Designing a minibinder against a phage tail protein

A lysine on an exposed strand is the most distinctive residue of this site, offering its backbone for strand pairing and its charge for a salt bridge. It belongs to a phage tail protein from an Acholeplasmataceae bacterium.

Target sequence, possibly a single domain: MLLWQVKISGAYTDMKTPSTYKIDWEDLDNNSYRSITSGNLIDTVVSKSWTKLQFNYNCLTESELQTILPILANNPLYVKAKNPIFGTEYVEMEMRCSKKSAEMLETGDYTLSFNLVQKKKVSGQ

Starting minibinder, 67 residues: GITFRLEFEDDEDAEDEDDETFTYTLELDDDGETTTLEVEAKSEEGRRAAEALFLLFARAIKRALAQ

Backbone model:
């Protein structure tokens, strides 16, 4: 496995390595504020460390785009990707594609950008 | 030049994504003059169809540019 895999028909398939790959861990909070009296931050985090993956491909052939794009339409996606929150182990995440953009360039090649957001916490996360 | 783009976005914070409706935007840019088509997809099959439409138009544009 290079960077990421997707489960297709019950088996994990290696995906083309993206041009850029970014991981965000986002907390879900409710009405955080700074106290006037104490000056302390009153931080009301509801849920922590949801994984969001951002992928960018700068140059795909039409065939490569035709392979990747239909996979992103599936919901859920079962993904194994490099995620330091799990150390060095590749742990399956249940995700969905929340954003995608594909562009045909003047050359006839394509760009593709998309986000995958984690739908459910992994056991022990 | 000419570029042609497909775009989709929904609420990343929602646990319940809206499986009933997704909006795709197809945008043709011809030297700064843009033409936009919005396509609503209400099922997984509809989403695949919207993406197939993007590729269909992209191929037509490529053929027109090759003349």

The binder's first strand pairs with target K100, A102 and M104, an acidic loop reaches target R96, and a helix lies across target L69 and Y110. All structures and binding changes here come from computational prediction, not measurement. Each round modifies the parent, meaning the best design so far. Residues belong to the binder unless marked as the target's.

1. F8Q+F22Y. F8 rests against target S98, K99 and K100 and pairs with that lysine's backbone, while F22, on the second strand, has no lasting contact. Computed binding goes up, and both substitutions are kept. Q8 retains the pairing and adds a side-chain hydrogen bond to target K100; Y22 grazes target N75, R96 and C97. Polar groups may suit this polar patch, though either substitution could be responsible.

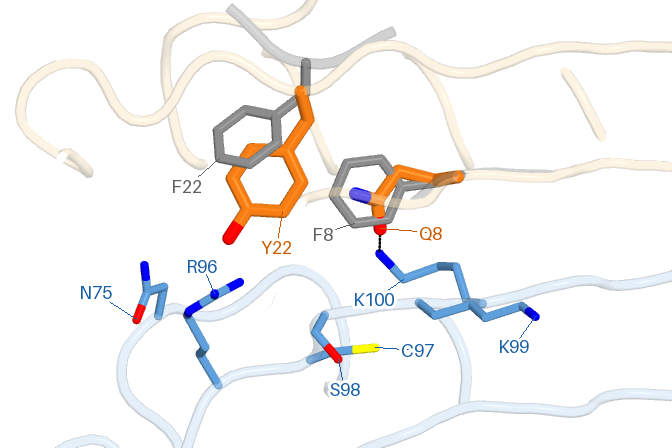
F8Q+F22Y near target R96, S98 and K100, with old side chains gray, new ones orange and target residues blue. Dashes in these pictures mark polar contacts in a single prediction; the discussion ignores those that don't recur across predictions.

2. Q8E+L55I+A58I+I61K. Q8 hydrogen-bonds to target K100. Along the helix, L55 touches target L65 and Q66, A58 meets target Y110, and I61 meets target M104. Predicted binding is greatly reduced, with no reliable placement of the binder. Disturbing the helix's hydrophobic face is a plausible cause, but no substitution is isolated.

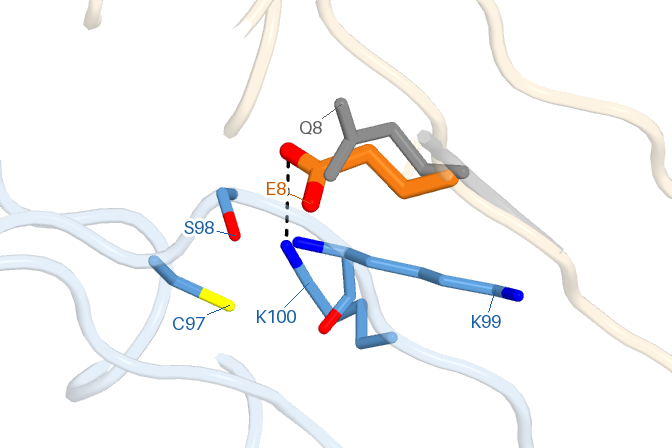
Q8E beside target S98, K99 and K100.

3. D10E+E17D+E20L+F57L. In the loop, D10 forms a salt bridge with target R96 and pairs with target S98, while E17 only brushes the arginine. Second-strand E20 and helical F57 make no consistent contact. The variant ranks higher and becomes the parent. E10 and D17 both form salt bridges with target R96, and L20 leans against it. L57 stays clear, and E12 loses its bridge to target K52. Surrounding the arginine more fully may explain the net gain.

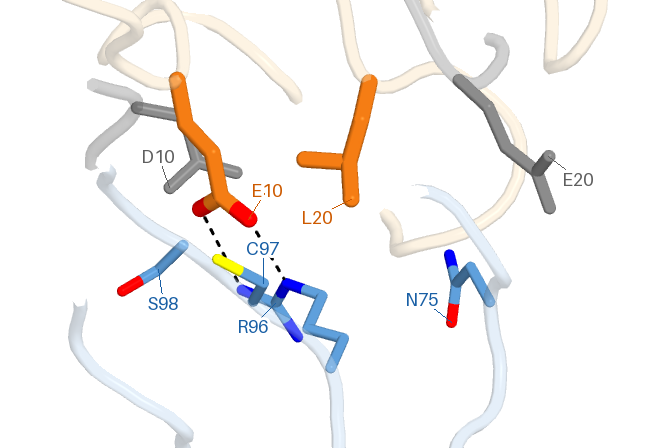
D10E+E20L around target N75, R96 and S98.

4. Y22H. The second-strand tyrosine lightly touches target R96, C97 and S98. Computed binding goes down, so Y22 stays. Histidine skims only target C97, suggesting that the smaller ring covers this rim less well, although such faint contacts are weak evidence.

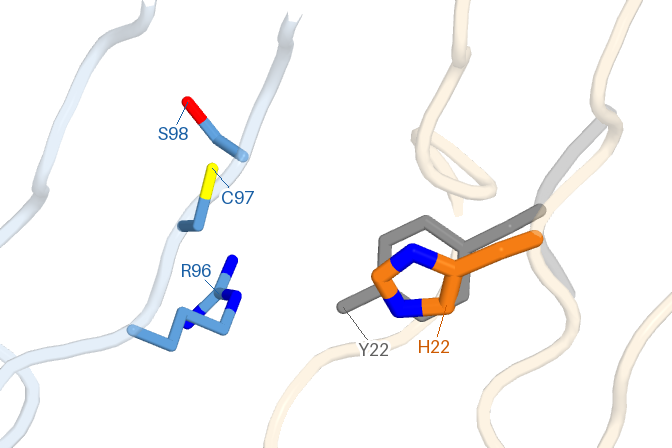
Y22H next to target R96, C97 and S98.

5. F4Y+E51K. F4 pairs with and lies against target M104, and helical E51 forms a salt bridge with target K100. The modelled interface deteriorates sharply, leaving no dependable pose. Placing lysine opposite lysine probably turns attraction into repulsion, though the added hydroxyl could also matter.

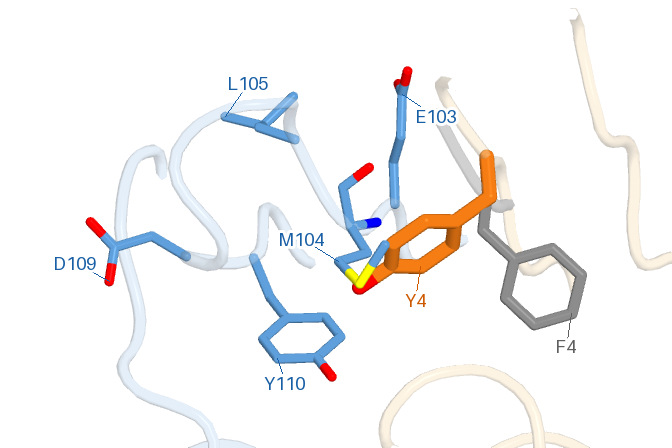
F4Y, overlaid on the parent's pose, near target M104 and Y110.

6. E44P. This glutamate, early in the helix, just reaches target A73 and N74. Predicted binding is improved, and P44 is carried forward. Proline touches the same residues just as lightly, while L55 gains contact with target Y110. The local contacts do not explain the gain; proline may stiffen the start of the helix.

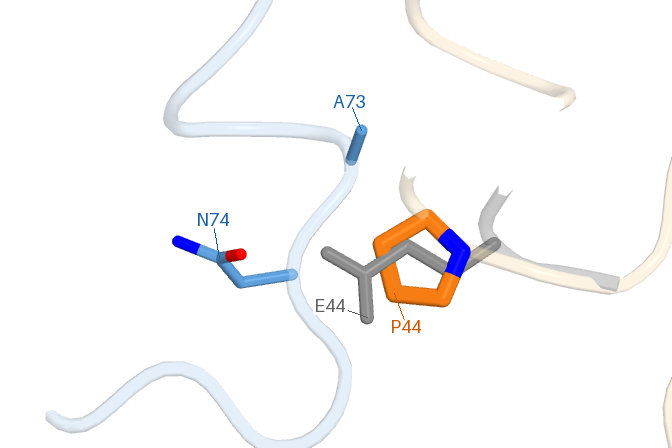
E44P beside target A73 and N74.

7. Q8P+K62Y. Q8 bonds to target S98 and K100. Helical K62 forms a salt bridge with target E62, hydrogen-bonds to target G108 and Y110, and touches target M104. The variant ranks far lower and cannot be placed with confidence. Either substitution could be responsible: proline lacks the backbone NH used in strand pairing, and tyrosine lacks lysine's charge.

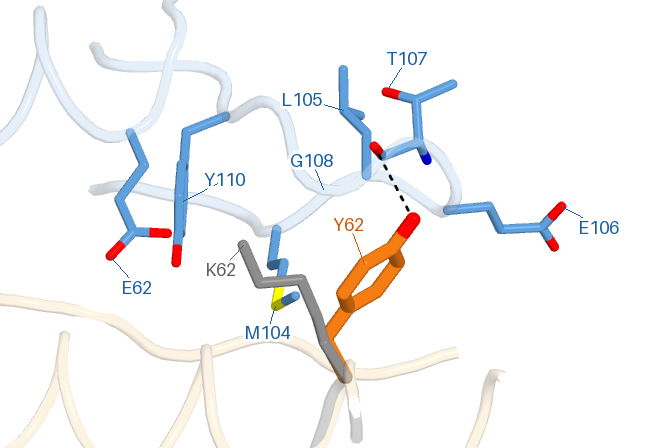
K62Y among target E62, M104, G108 and Y110.

8. E9P+E10G+Y24A+R48L. E9 touches target K99, E10 bridges to target R96, and second-strand Y24 rests on target K100. From the helix, R48 hydrogen-bonds to target P70 and N74. Computed binding goes down steeply, and no trustworthy pose emerges. Removing these side chains while altering loop flexibility offers several possible causes.

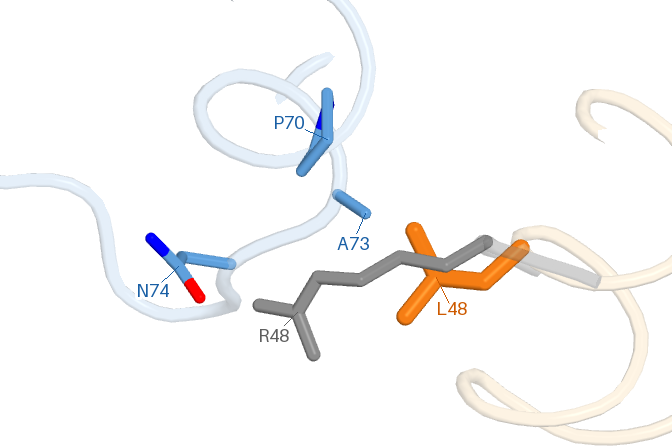
R48L facing target P70, A73 and N74.

9. F4W+E51R. F4 sits against target M104, while E51 contacts target L69 and bridges to target K100. This pair is predicted to impair binding severely, and the binder's position becomes uncertain. As in round 5, a positive charge facing the target lysine is suspect, but again it comes with a larger ring at position 4.

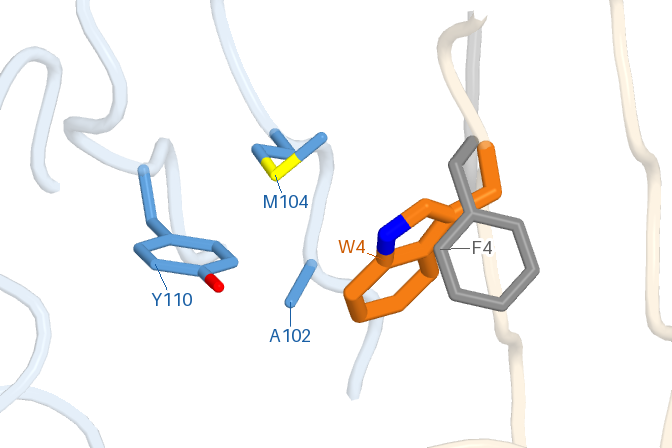
F4W near target A102, M104 and Y110.

10. E9L+R47V. E9 lies against target K99. Helical R47 touches target A73 and hydrogen-bonds to its backbone, close to the like charge of target K100. Predicted binding is much reduced. L9 and V47 still touch target K99 and A73 respectively, but the hydrogen bond disappears. Losing that bond, or an acid beside a basic strand, may be the cost.

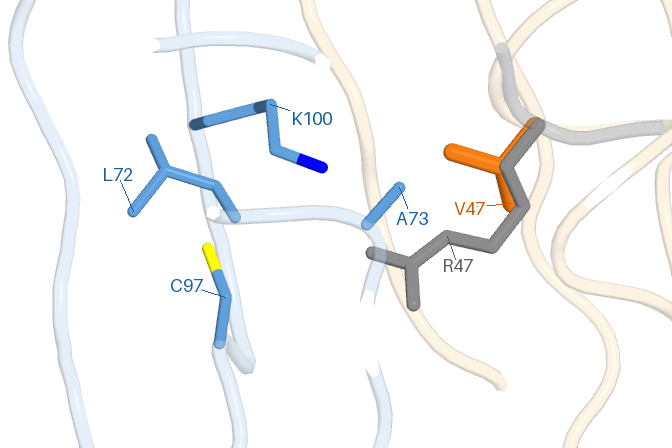
R47V beside target L72, A73 and K100.

11. L6F+F54E. L6 pairs with the backbone of target A102, and helical F54 covers target A102 and Y110. The design ranks much lower, without a reliable bound arrangement. Swapping an aromatic ring for a carboxylate in this nonpolar patch is the likely problem, since burying a charge is costly.

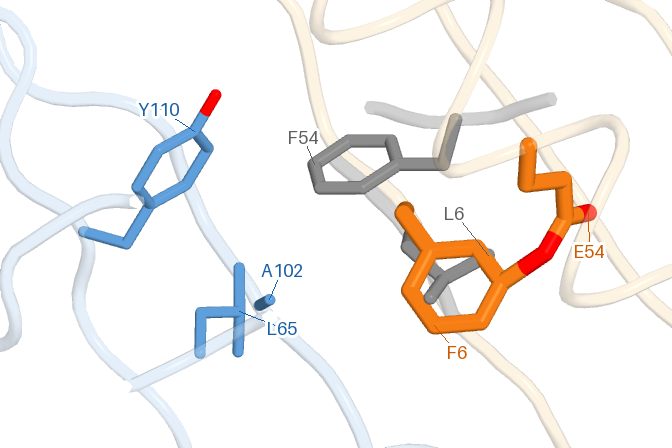
L6F+F54E by target L65, A102 and Y110.

12. L6W+R48K. L6 pairs with target A102, while R48 bonds to target N74 and the backbone of target P70. The modelled interface deteriorates badly, and new contacts cannot be assigned. Tryptophan may be too bulky, or lysine may fail to reproduce arginine's spread of hydrogen bonds.

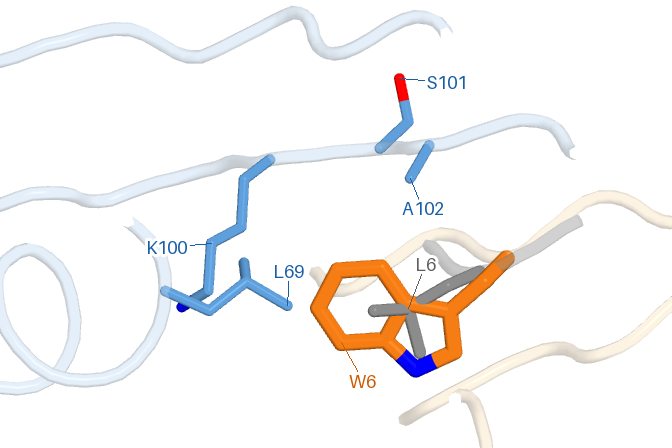
L6W near target L69, K100 and A102.

13. E7D+Q8E. On the first strand, E7 touches target S101, and Q8 bonds to target S98 and K100. Predicted binding is essentially unchanged, so the parent stays. D7 hydrogen-bonds to target S101 and E8 forms a salt bridge with target K100, perhaps offset by lost packing from E10 and Y24. Tolerance of Q8E here points to the helix substitutions as the trouble in round 2.

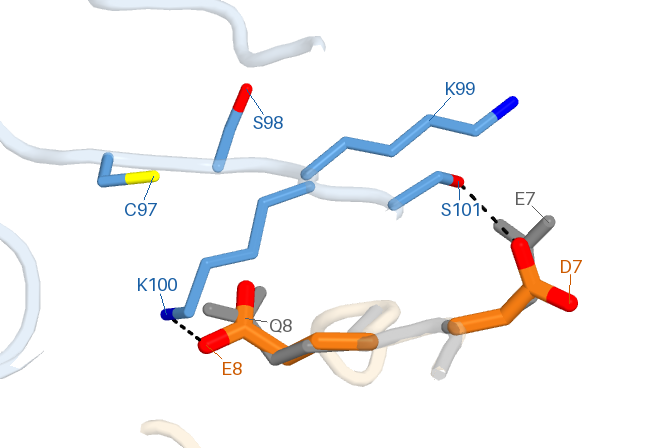
E7D+Q8E along target S98, K100 and S101.

14. L6F+E51D. L6 contributes only backbone pairing with target A102, and E51 meets target L69 and K100. The modelled interface improves, making this the parent. F6 adds packing against target S101 and A102, while D51 preserves both the leucine contact and the salt bridge. Nearby, D11 gains backbone bonds to target R96 and S98. Fuller packing with the charge retained may explain the result, which also implicates F54E in round 11.

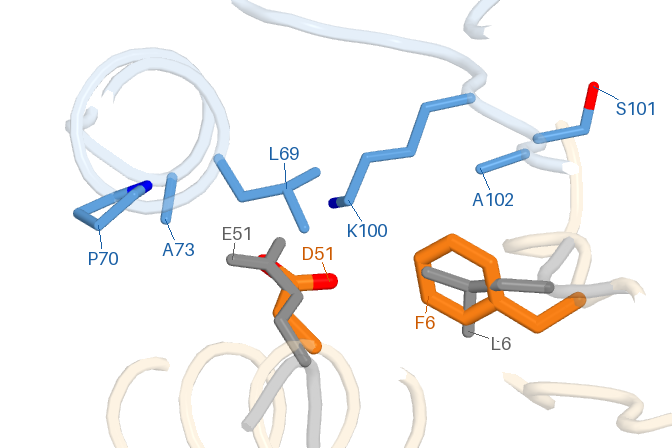
L6F+E51D with target L69, K100, S101 and A102.

15. L55E. This helix leucine nestles against target L65 and Q66. Alone, the substitution is predicted to impair binding greatly, and no convincing pose remains. A carboxylate probably suits the nonpolar contact poorly and may also be repelled by nearby target E62.

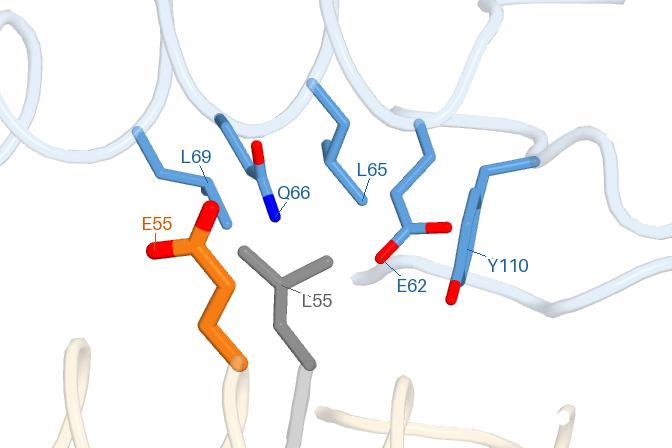
L55E opposite target E62, L65 and Q66.

16. I2K+E9Q. First-strand I2 grazes target E106, and loop residue E9 now only skims target S98. Computed binding goes down a long way. K2 finds no lasting partner, Q9 brushes target S98 and K99, and Q8 loses its side-chain hydrogen bond to target K100. These shifts hardly explain so large a drop, although both substitutions make the binder less negative near a basic strand.

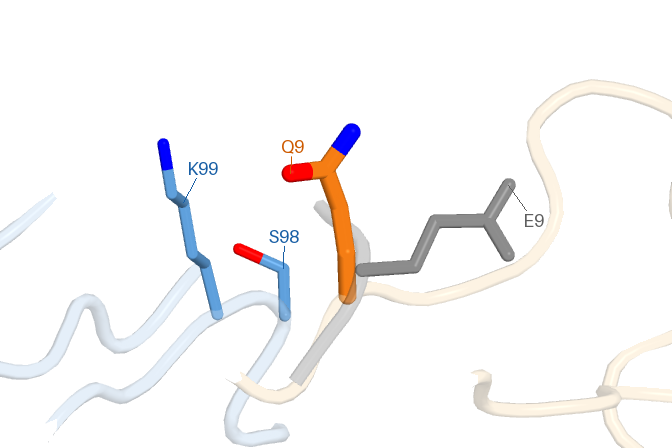
E9Q beside target S98 and K99.

The best design comes from round 14. It carries L6F+F8Q+D10E+E17D+E20L+F22Y+E44P+E51D+F57L, ranks far higher than the start and has a confidently predicted interface.

Final sequence: GITFRFEQEEDEDAEDDDDLTYTYTLELDDDGETTTLEVEAKSPEGRRAADALFLLLARAIKRALAQ

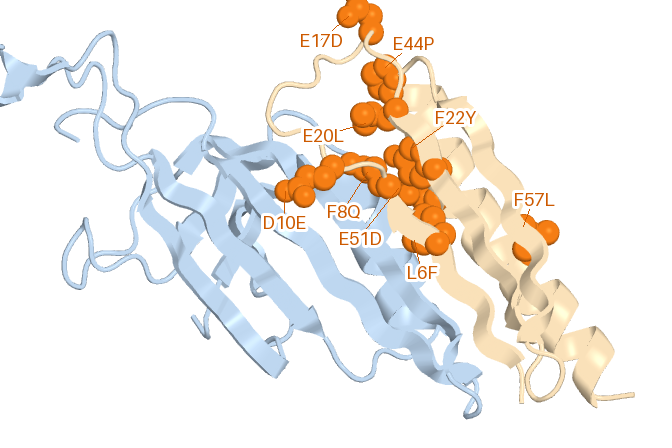
The final complex, with the target pale blue, the binder pale orange and side chains that differ from the start as orange spheres.

The predictions favor a binder strand whose positions 4, 6 and 8 pair with target M104, A102 and K100, with phenylalanine at 4 and 6 and glutamine or glutamate at 8. They also favor an acidic loop near target R96 and K52, tyrosine over histidine at 22, and proline at 44. On the helix, the preferred pattern is arginine at 47 and 48, an acid at 51 for target K100, and lysine at 62 for target E62. Between these, nonpolar F54, L55, A58 and I61 cover target L65, A102, M104 and Y110.

The clearest thing to avoid is an acid at 55. Evidence from combined substitutions also argues against charges at 54 or 61, a positive residue at 51, proline in the pairing strand, rings larger than phenylalanine at 4 or 6, and removal of the acid at 9.